The starting design was a 63-residue minibinder that lay with its first two helices against methylated-DNA--[protein]-cysteine S-methyltransferase, a DNA repair protein from Pseudomonadota. All structures and binding effects described here came from computation rather than measurement.

The target sequence, possibly one domain of the protein, was: MISWISTSDRIINSEQGFTAIIPGPHCKLGIQSDDSRILGIEFLSPEEQDISPKNGMAEEAVVQITRWLNDPEWDISLPLIEMGTVFQRKIWRALLEIKPGQPKTYGEVAREIGSGARAVGNACRANPYPVIVPCHRIIAANGLGGFAGERRGMRLDTKRWLLAHEGYKANK

The starting binder sequence was: DEEERFLRFFDFFQSLELAKIYLKNWKKFPKEERDFVLKLYKKYKGKYPKEIKEIFEEMAKLQ

Structure prediction before any mutation:
């Protein structure tokens, strides 16, 4: 179960760097944390060097993400700092309700929340916790979706892997 | 598919520190995954550095 931790300080200094970097699917996964909360997850170049967890929260994140990378039915239960606008948080919480292997289109999610597909896509792009908050489970009607190819975001091969890992057969 | 899983875990266990974390948390992983990890070791035994081989040997003792 994901728990959202409120704070008066919405901005965590990203200049402090990652408290862990581990292998991921077609990428490295960067983990930012303080002693008690996860502050962010980032997709990094597969050429990035691993970083050993620098604190107990980062170690727990490594353990849970590794379990999930092996078996997508394992629930990740990590304390996340609550970020974003009310709308962004509405989308991110809706993402957590999408079952693995049962992705939804941008239009389907937009209809469920009373918004437009572009606004849903923008909120997905702003997701500070990819993998944990499963923005990869939103796809376009005709493919994986436009934001999947962003340079700083989730690569198409990573998105394809995550969906396949969860039992979804894309591009067949 | 299973080959992809082997390659990912092979890469994971090239890091001594990640291997140590896996050993420290061995019992938190499901039996199926632990069996897979030991199978990975048997298949690629000669490809791992000495220190990482020692981690695998410890995991094998814990079953």
């Amino acid at each position: 179960m994901i728990s959202w931790i409120s704070t008066s300080d919405r901005i965590i200094n990203s200049e402090q760097g990652f408290t862990a970097i581990i292998p991921g699917p077609h990428c490295k996964l960067g983990i930012q944390s303080d002693d008690s909360r996860i502050l962010g997850i980032e997709f990094l170049s597969p050429e990035e060097q691993d970083i050993s967890p620098k604190n107990g929260m980062a170690e727990e994140a490594v353990v849970q993400i590794t379990r999930w990378l092996n078996d997508p039915e394992w629930d990740i239960s990590l304390p996340l700092i609550e970020m974003g606008t009310v709308f962004q948080r509405k989308i991110w919480r809706a993402l957590l309700e999408i079952k693995p292997g049962q992705p939804k289109t941008y239009g389907e999610v937009a209809r469920e929340i009373g918004s437009g597909a572009r606004a849903v896509g923008n909120a997905c792009r702003a997701n500070p916790y990819p993998v944990i908050v499963p923005c990869h489970r939103i796809i376009a009607a005709n493919g994986l979706g436009g934001f999947a190819g962003e340079r700083r975001g989730m690569r198409l091969d990573t998105k394809r892997w995550l969906l396949a890992h969860e039992g979804y057969k894309a591009n067949k | 598919d299973e080959e992809e899983r082997f390659l990912r875990f092979f890469d994971f266990f090239q890091s001594l520190e990640l291997a140590k974390i896996y050993l420290k948390n061995w019992k938190k992983f499901p039996k199926e995954e632990r069996d897979f990890v030991l199978k990975l070791y048997k298949k690629y035994k000669g490809k791992y550095p000495k220190e990482i081989k020692e981690i695998f040997e410890e995991m094998a003792k814990l079953q």

On the binder's first helix, R5 hydrogen-bonded to target N70, while R8, F9 and F12 rested against target W161, N70 and T66, respectively. On the second, K24 and K28 formed salt bridges with target E59 and E60, and N25 hydrogen-bonded to target E59. The following loop laid F29 across target V63 and R67. Each new design made changes to the binder's parent sequence, meaning the best one found up to that point.

The first change was I21V, and predicted binding improved. On the second helix, isoleucine had touched target P53 and E59; valine kept P53 and met the hydrophobic V62 instead. The smaller side chain may have let the binder settle more snugly, since its F9 and F12 both gained contact with target L69. I21V was carried forward.

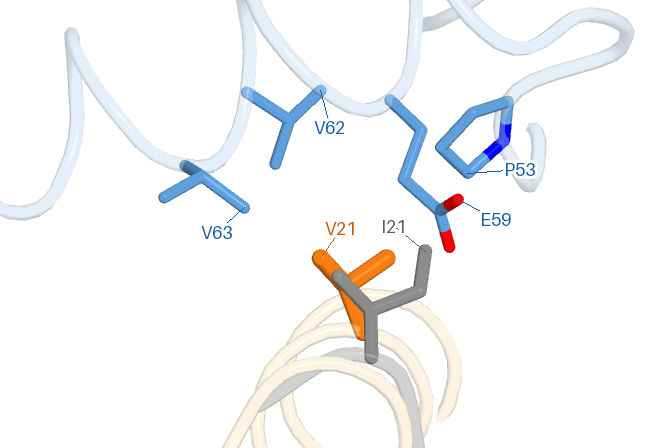
I21V beside target P53, E59, V62 and V63, with the old side chain gray, the new one orange and target residues blue. In every panel, a dashed line is a polar contact in that particular model; only those that persist from model to model count as bonds in the text.

With N25H and F36L, computed binding came out far weaker than for the parent sequence. Binder N25 had hydrogen-bonded to target E59 and leaned on V63, whereas binder F36, on the third helix, had only grazed target N70. The design could not be placed reliably on the target, leaving no new contacts to interpret.

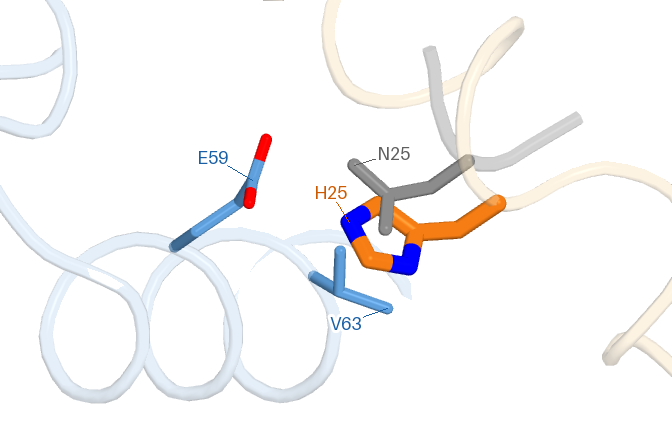
N25H with target E59 and V63.

With F9A, E17T and N25F, the binder was expected to bind less avidly. Alanine gave up the ring's packing against target L69 and N70, and threonine hydrogen-bonded to target D50 instead of S52. Phenylalanine at 25 still touched target E59 and V63 but could donate no hydrogen bond. The cost could not be divided among the changes, and none was kept.

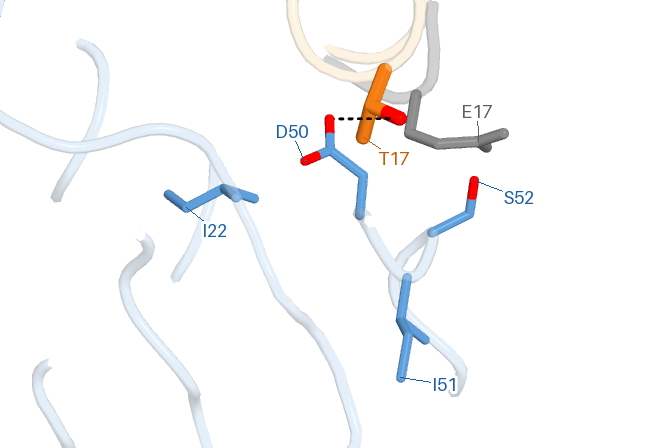
E17T with target I22, D50, I51 and S52.

The next design combined E17D, N25F and E33R, and predicted binding worsened greatly. In the parent sequence, binder E17 and N25 had hydrogen-bonded to target S52 and E59, and binder E33 had formed a salt bridge with target R67. Facing one arginine with another might have caused repulsion, but no dependable complex emerged to support that inference.

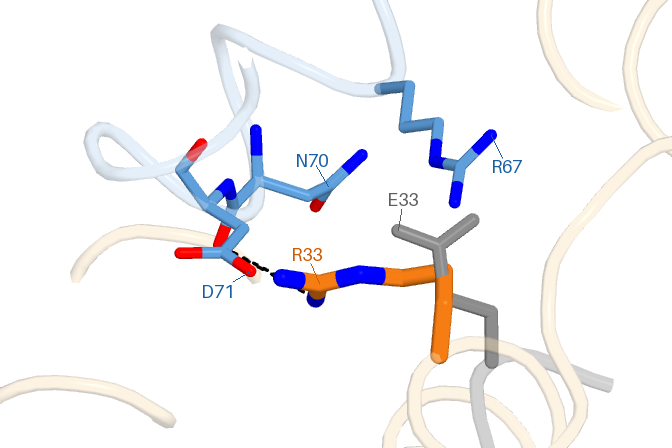
E33R with target R67, N70 and D71.

With L18V, modelled binding came out weaker than for the parent sequence. From the second helix, leucine had spanned target P23 and T66, whereas valine met only target I22. The shorter side chain probably lacked the reach to fill this space, and leucine was retained.

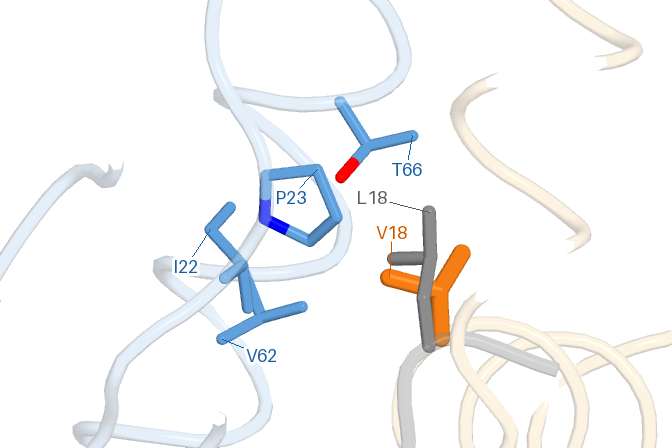
L18V with target I22, P23, V62 and T66.

With F6L, L7K and E17T, the binder was predicted to hold the target more avidly. Positions 6 and 7, on the first helix, made no lasting target contact before or after. Threonine preserved the glutamate's packing against target D50 and S52, though not its hydrogen bond, and binder R5 gained a hydrogen bond to the backbone of target N70. Removing a negative charge beside target D50 may have helped, although that change was not isolated. All three entered the parent sequence.

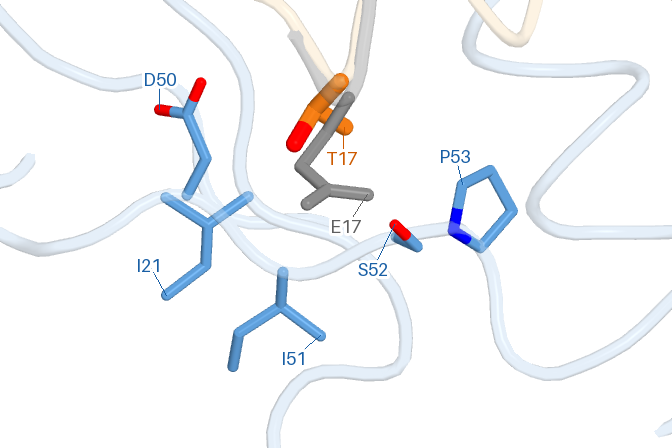
E17T with target I21, D50, I51, S52 and P53.

F9A was then examined alone, and predicted binding held about level. Alanine again lost the packing against target L69 and barely reached N70. Meanwhile, binder R5 gained a salt bridge with target D71 and binder R8 a hydrogen bond to target H165, which perhaps compensated. The parent sequence kept its phenylalanine.

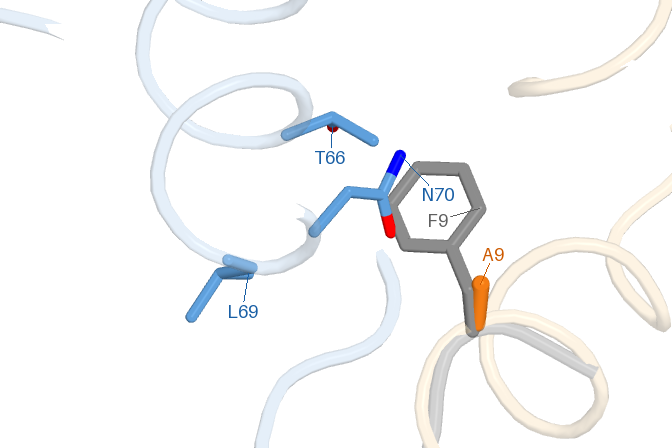
F9A with target T66, L69 and N70.

With K20R, F29L and Q63N, computed binding came out about equal to that of the parent sequence. Binder positions 20 and 63 had no steady partner in either form. In the loop, leucine only brushed target V63, where phenylalanine had covered both V63 and R67. Binder N25 also lost its hydrogen bond to target E59, so neither that bond nor the ring seemed indispensable. The changes were not adopted.

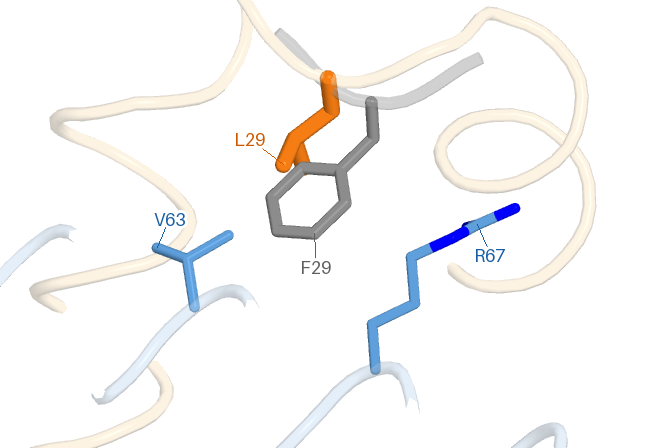
F29L with target V63 and R67.

With R8Q and K24E, the binder was expected to bind less avidly. Glutamine rested against target W161 as arginine had. At position 24, however, a salt bridge with target E59 gave way to two neighbouring negative charges, making the charge reversal the likelier cause.

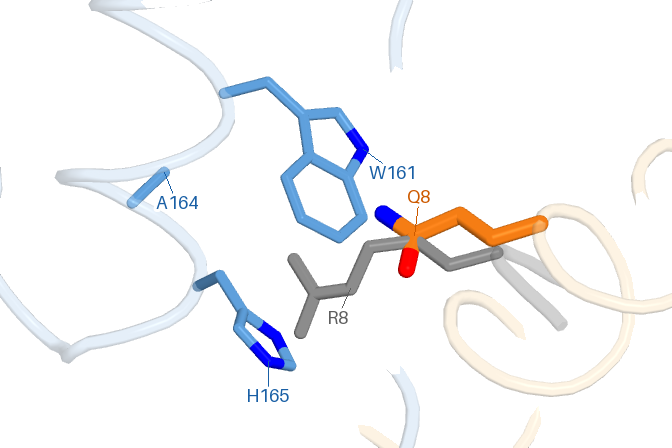
R8Q with target W161, A164 and H165.

The following design paired R8E with N25S, and predicted binding fell sharply. Glutamate maintained the contact with target W161, but serine, shorter than asparagine, lost the hydrogen bond to target E59 and scarcely reached V63. Poorer packing at 25, the reversed charge at 8, or both could have been responsible.

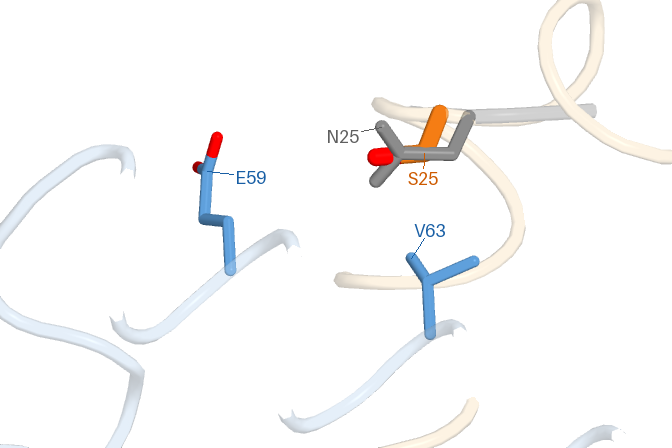
N25S with target E59 and V63.

With R5L, modelled binding came out weaker than for the parent sequence. Arginine had hydrogen-bonded to both the side chain and the backbone of target N70, while leucine only skimmed target L69 and N70. A long, charged residue seemed to suit this polar spot better than a hydrophobic one, though not necessarily because of those particular bonds.

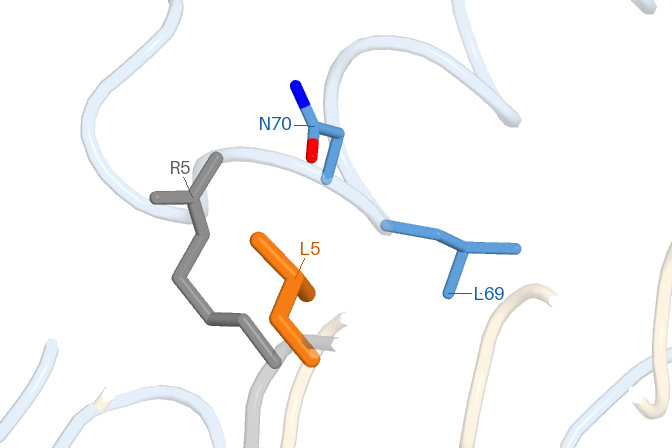
R5L with target L69 and N70.

With Y22N, N25Y and F36Y, the binder was predicted to bind far less avidly. Binder Y22 had packed against target T66 and hydrogen-bonded to it, but asparagine hardly reached it, and position 36 lost its contact with target N70. Tyrosine at 25 preserved the hydrogen bond to target E59 and the contact with V63. The damage may therefore have come from thinner packing around target T66, which binder L18 also ceased to touch.

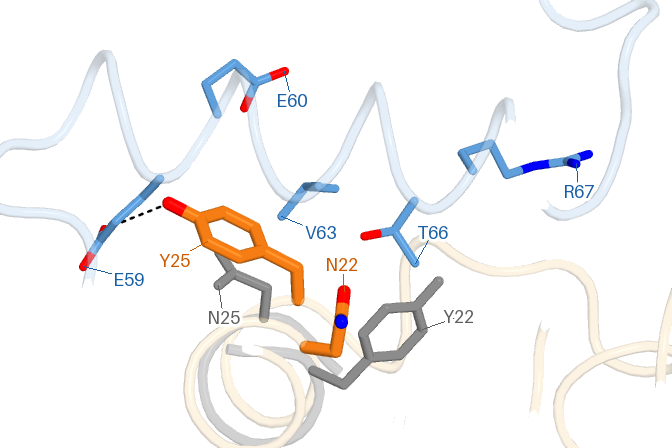
N25Y and Y22N with target E59, E60, V63, T66 and R67.

R8A, S15E and E33A were assessed together, and predicted binding was essentially unchanged. Alanine at 8 still met target W161, while alanine at 33 forfeited the salt bridge with target R67. In the binder's first loop, S15 had touched target P23 and hydrogen-bonded to D50. Glutamate there paired with the target's K28 but also lay close to its acidic D50, so attraction and repulsion may have cancelled. The parent sequence stood.

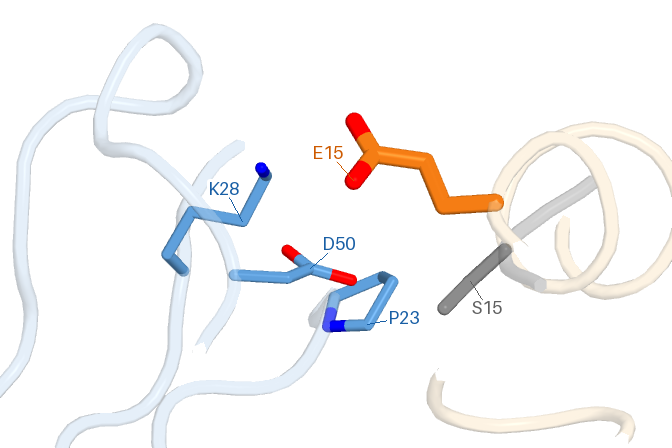
S15E with target P23, K28 and D50.

With S15W, computed binding came out far weaker than for the parent sequence. No trustworthy bound arrangement was found. Plausibly, the bulky, rigid indole could not fit where serine had nestled against target P23 and D50, whereas a flexible glutamate had been able to adapt.

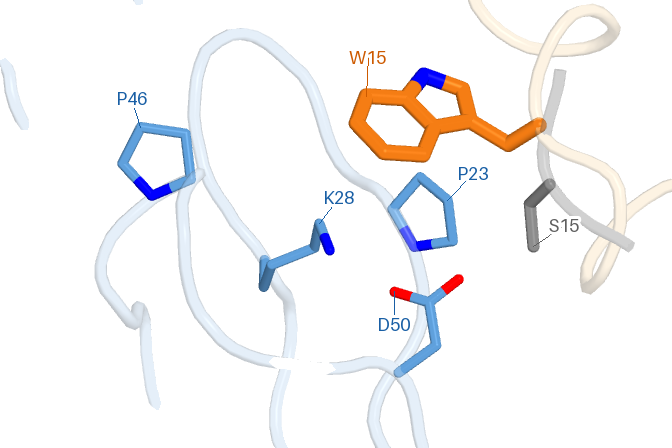
S15W with target P23, K28, P46 and D50.

With R8P and E33Q, the binder was expected to bind far more avidly. Proline kept the contact with target W161, and its ring is generally a good partner for aromatic side chains, although it can strain a helix. Glutamine exchanged the salt bridge with target R67 for uncharged contact with both R67 and N70. Binder F9 gained target H165 and binder L18 gained target P23, while binder R5 lost its hydrogen bonds to target N70. Better packing may have outweighed the polar losses, but neither change could be credited alone. Both were carried forward.

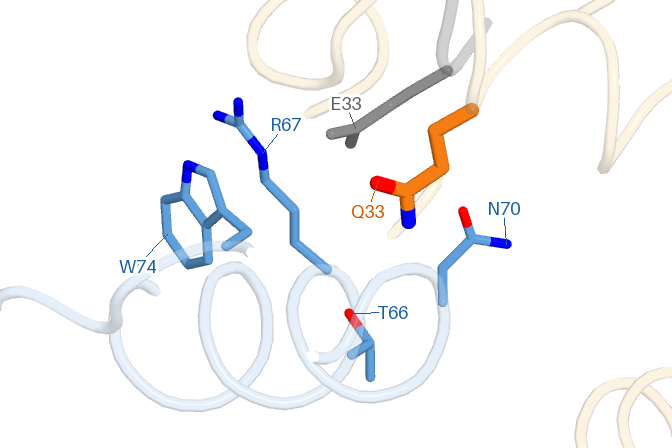
E33Q with target T66, R67, N70 and W74.

Another design combined F12V with Y22F, and predicted binding worsened greatly. Binder F12 had stretched across target P23, G24, P25 and W161, of which valine retained only P23 and G24. Phenylalanine at 22 rested against target T66 as tyrosine had, and binder N25 lost its hydrogen bond to target E59. The missing ring at 12 was the more apparent explanation, though the missing hydroxyl at 22 could have contributed.

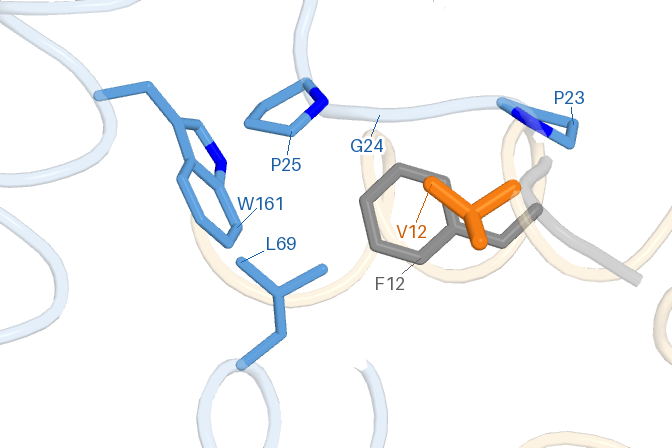
F12V with target P23, G24, P25, L69 and W161.

The best design overall thus carried F6L, L7K, R8P, E17T, I21V and E33Q. It was predicted to bind far better than the starting design, through a confidently modelled interface.

Its sequence was: DEEERLKPFFDFFQSLTLAKVYLKNWKKFPKEQRDFVLKLYKKYKGKYPKEIKEIFEEMAKLQ

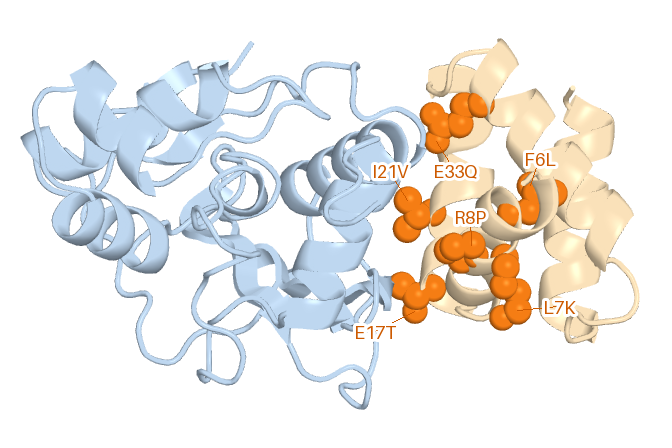
The whole final complex, with the target pale blue, the binder pale orange and side chains that differ from the start as orange spheres.

Taken together, the predictions favored a binder with closely fitted hydrophobic side chains. The clearest cases were valine at 21, against target P53 and V62, and the longer leucine at 18, against target P23. Combined changes also pointed to an aromatic ring at 12 between target P23 and W161, tyrosine at 22 on target T66, and proline at 8 together with glutamine at 33, facing target W161 and R67. Among polar positions, they favored arginine at 5, serine at 15 and threonine at 17, the last two beside target D50, as well as lysine at 24 and asparagine at 25 opposite target E59. The rings at 9 and 29 appeared more negotiable.

The predictions argued against tryptophan at 15, shortening leucine 18, leucine at 5 and a negative charge facing target E59. Every design that replaced binder N25 also fared worse, although always in the company of other changes.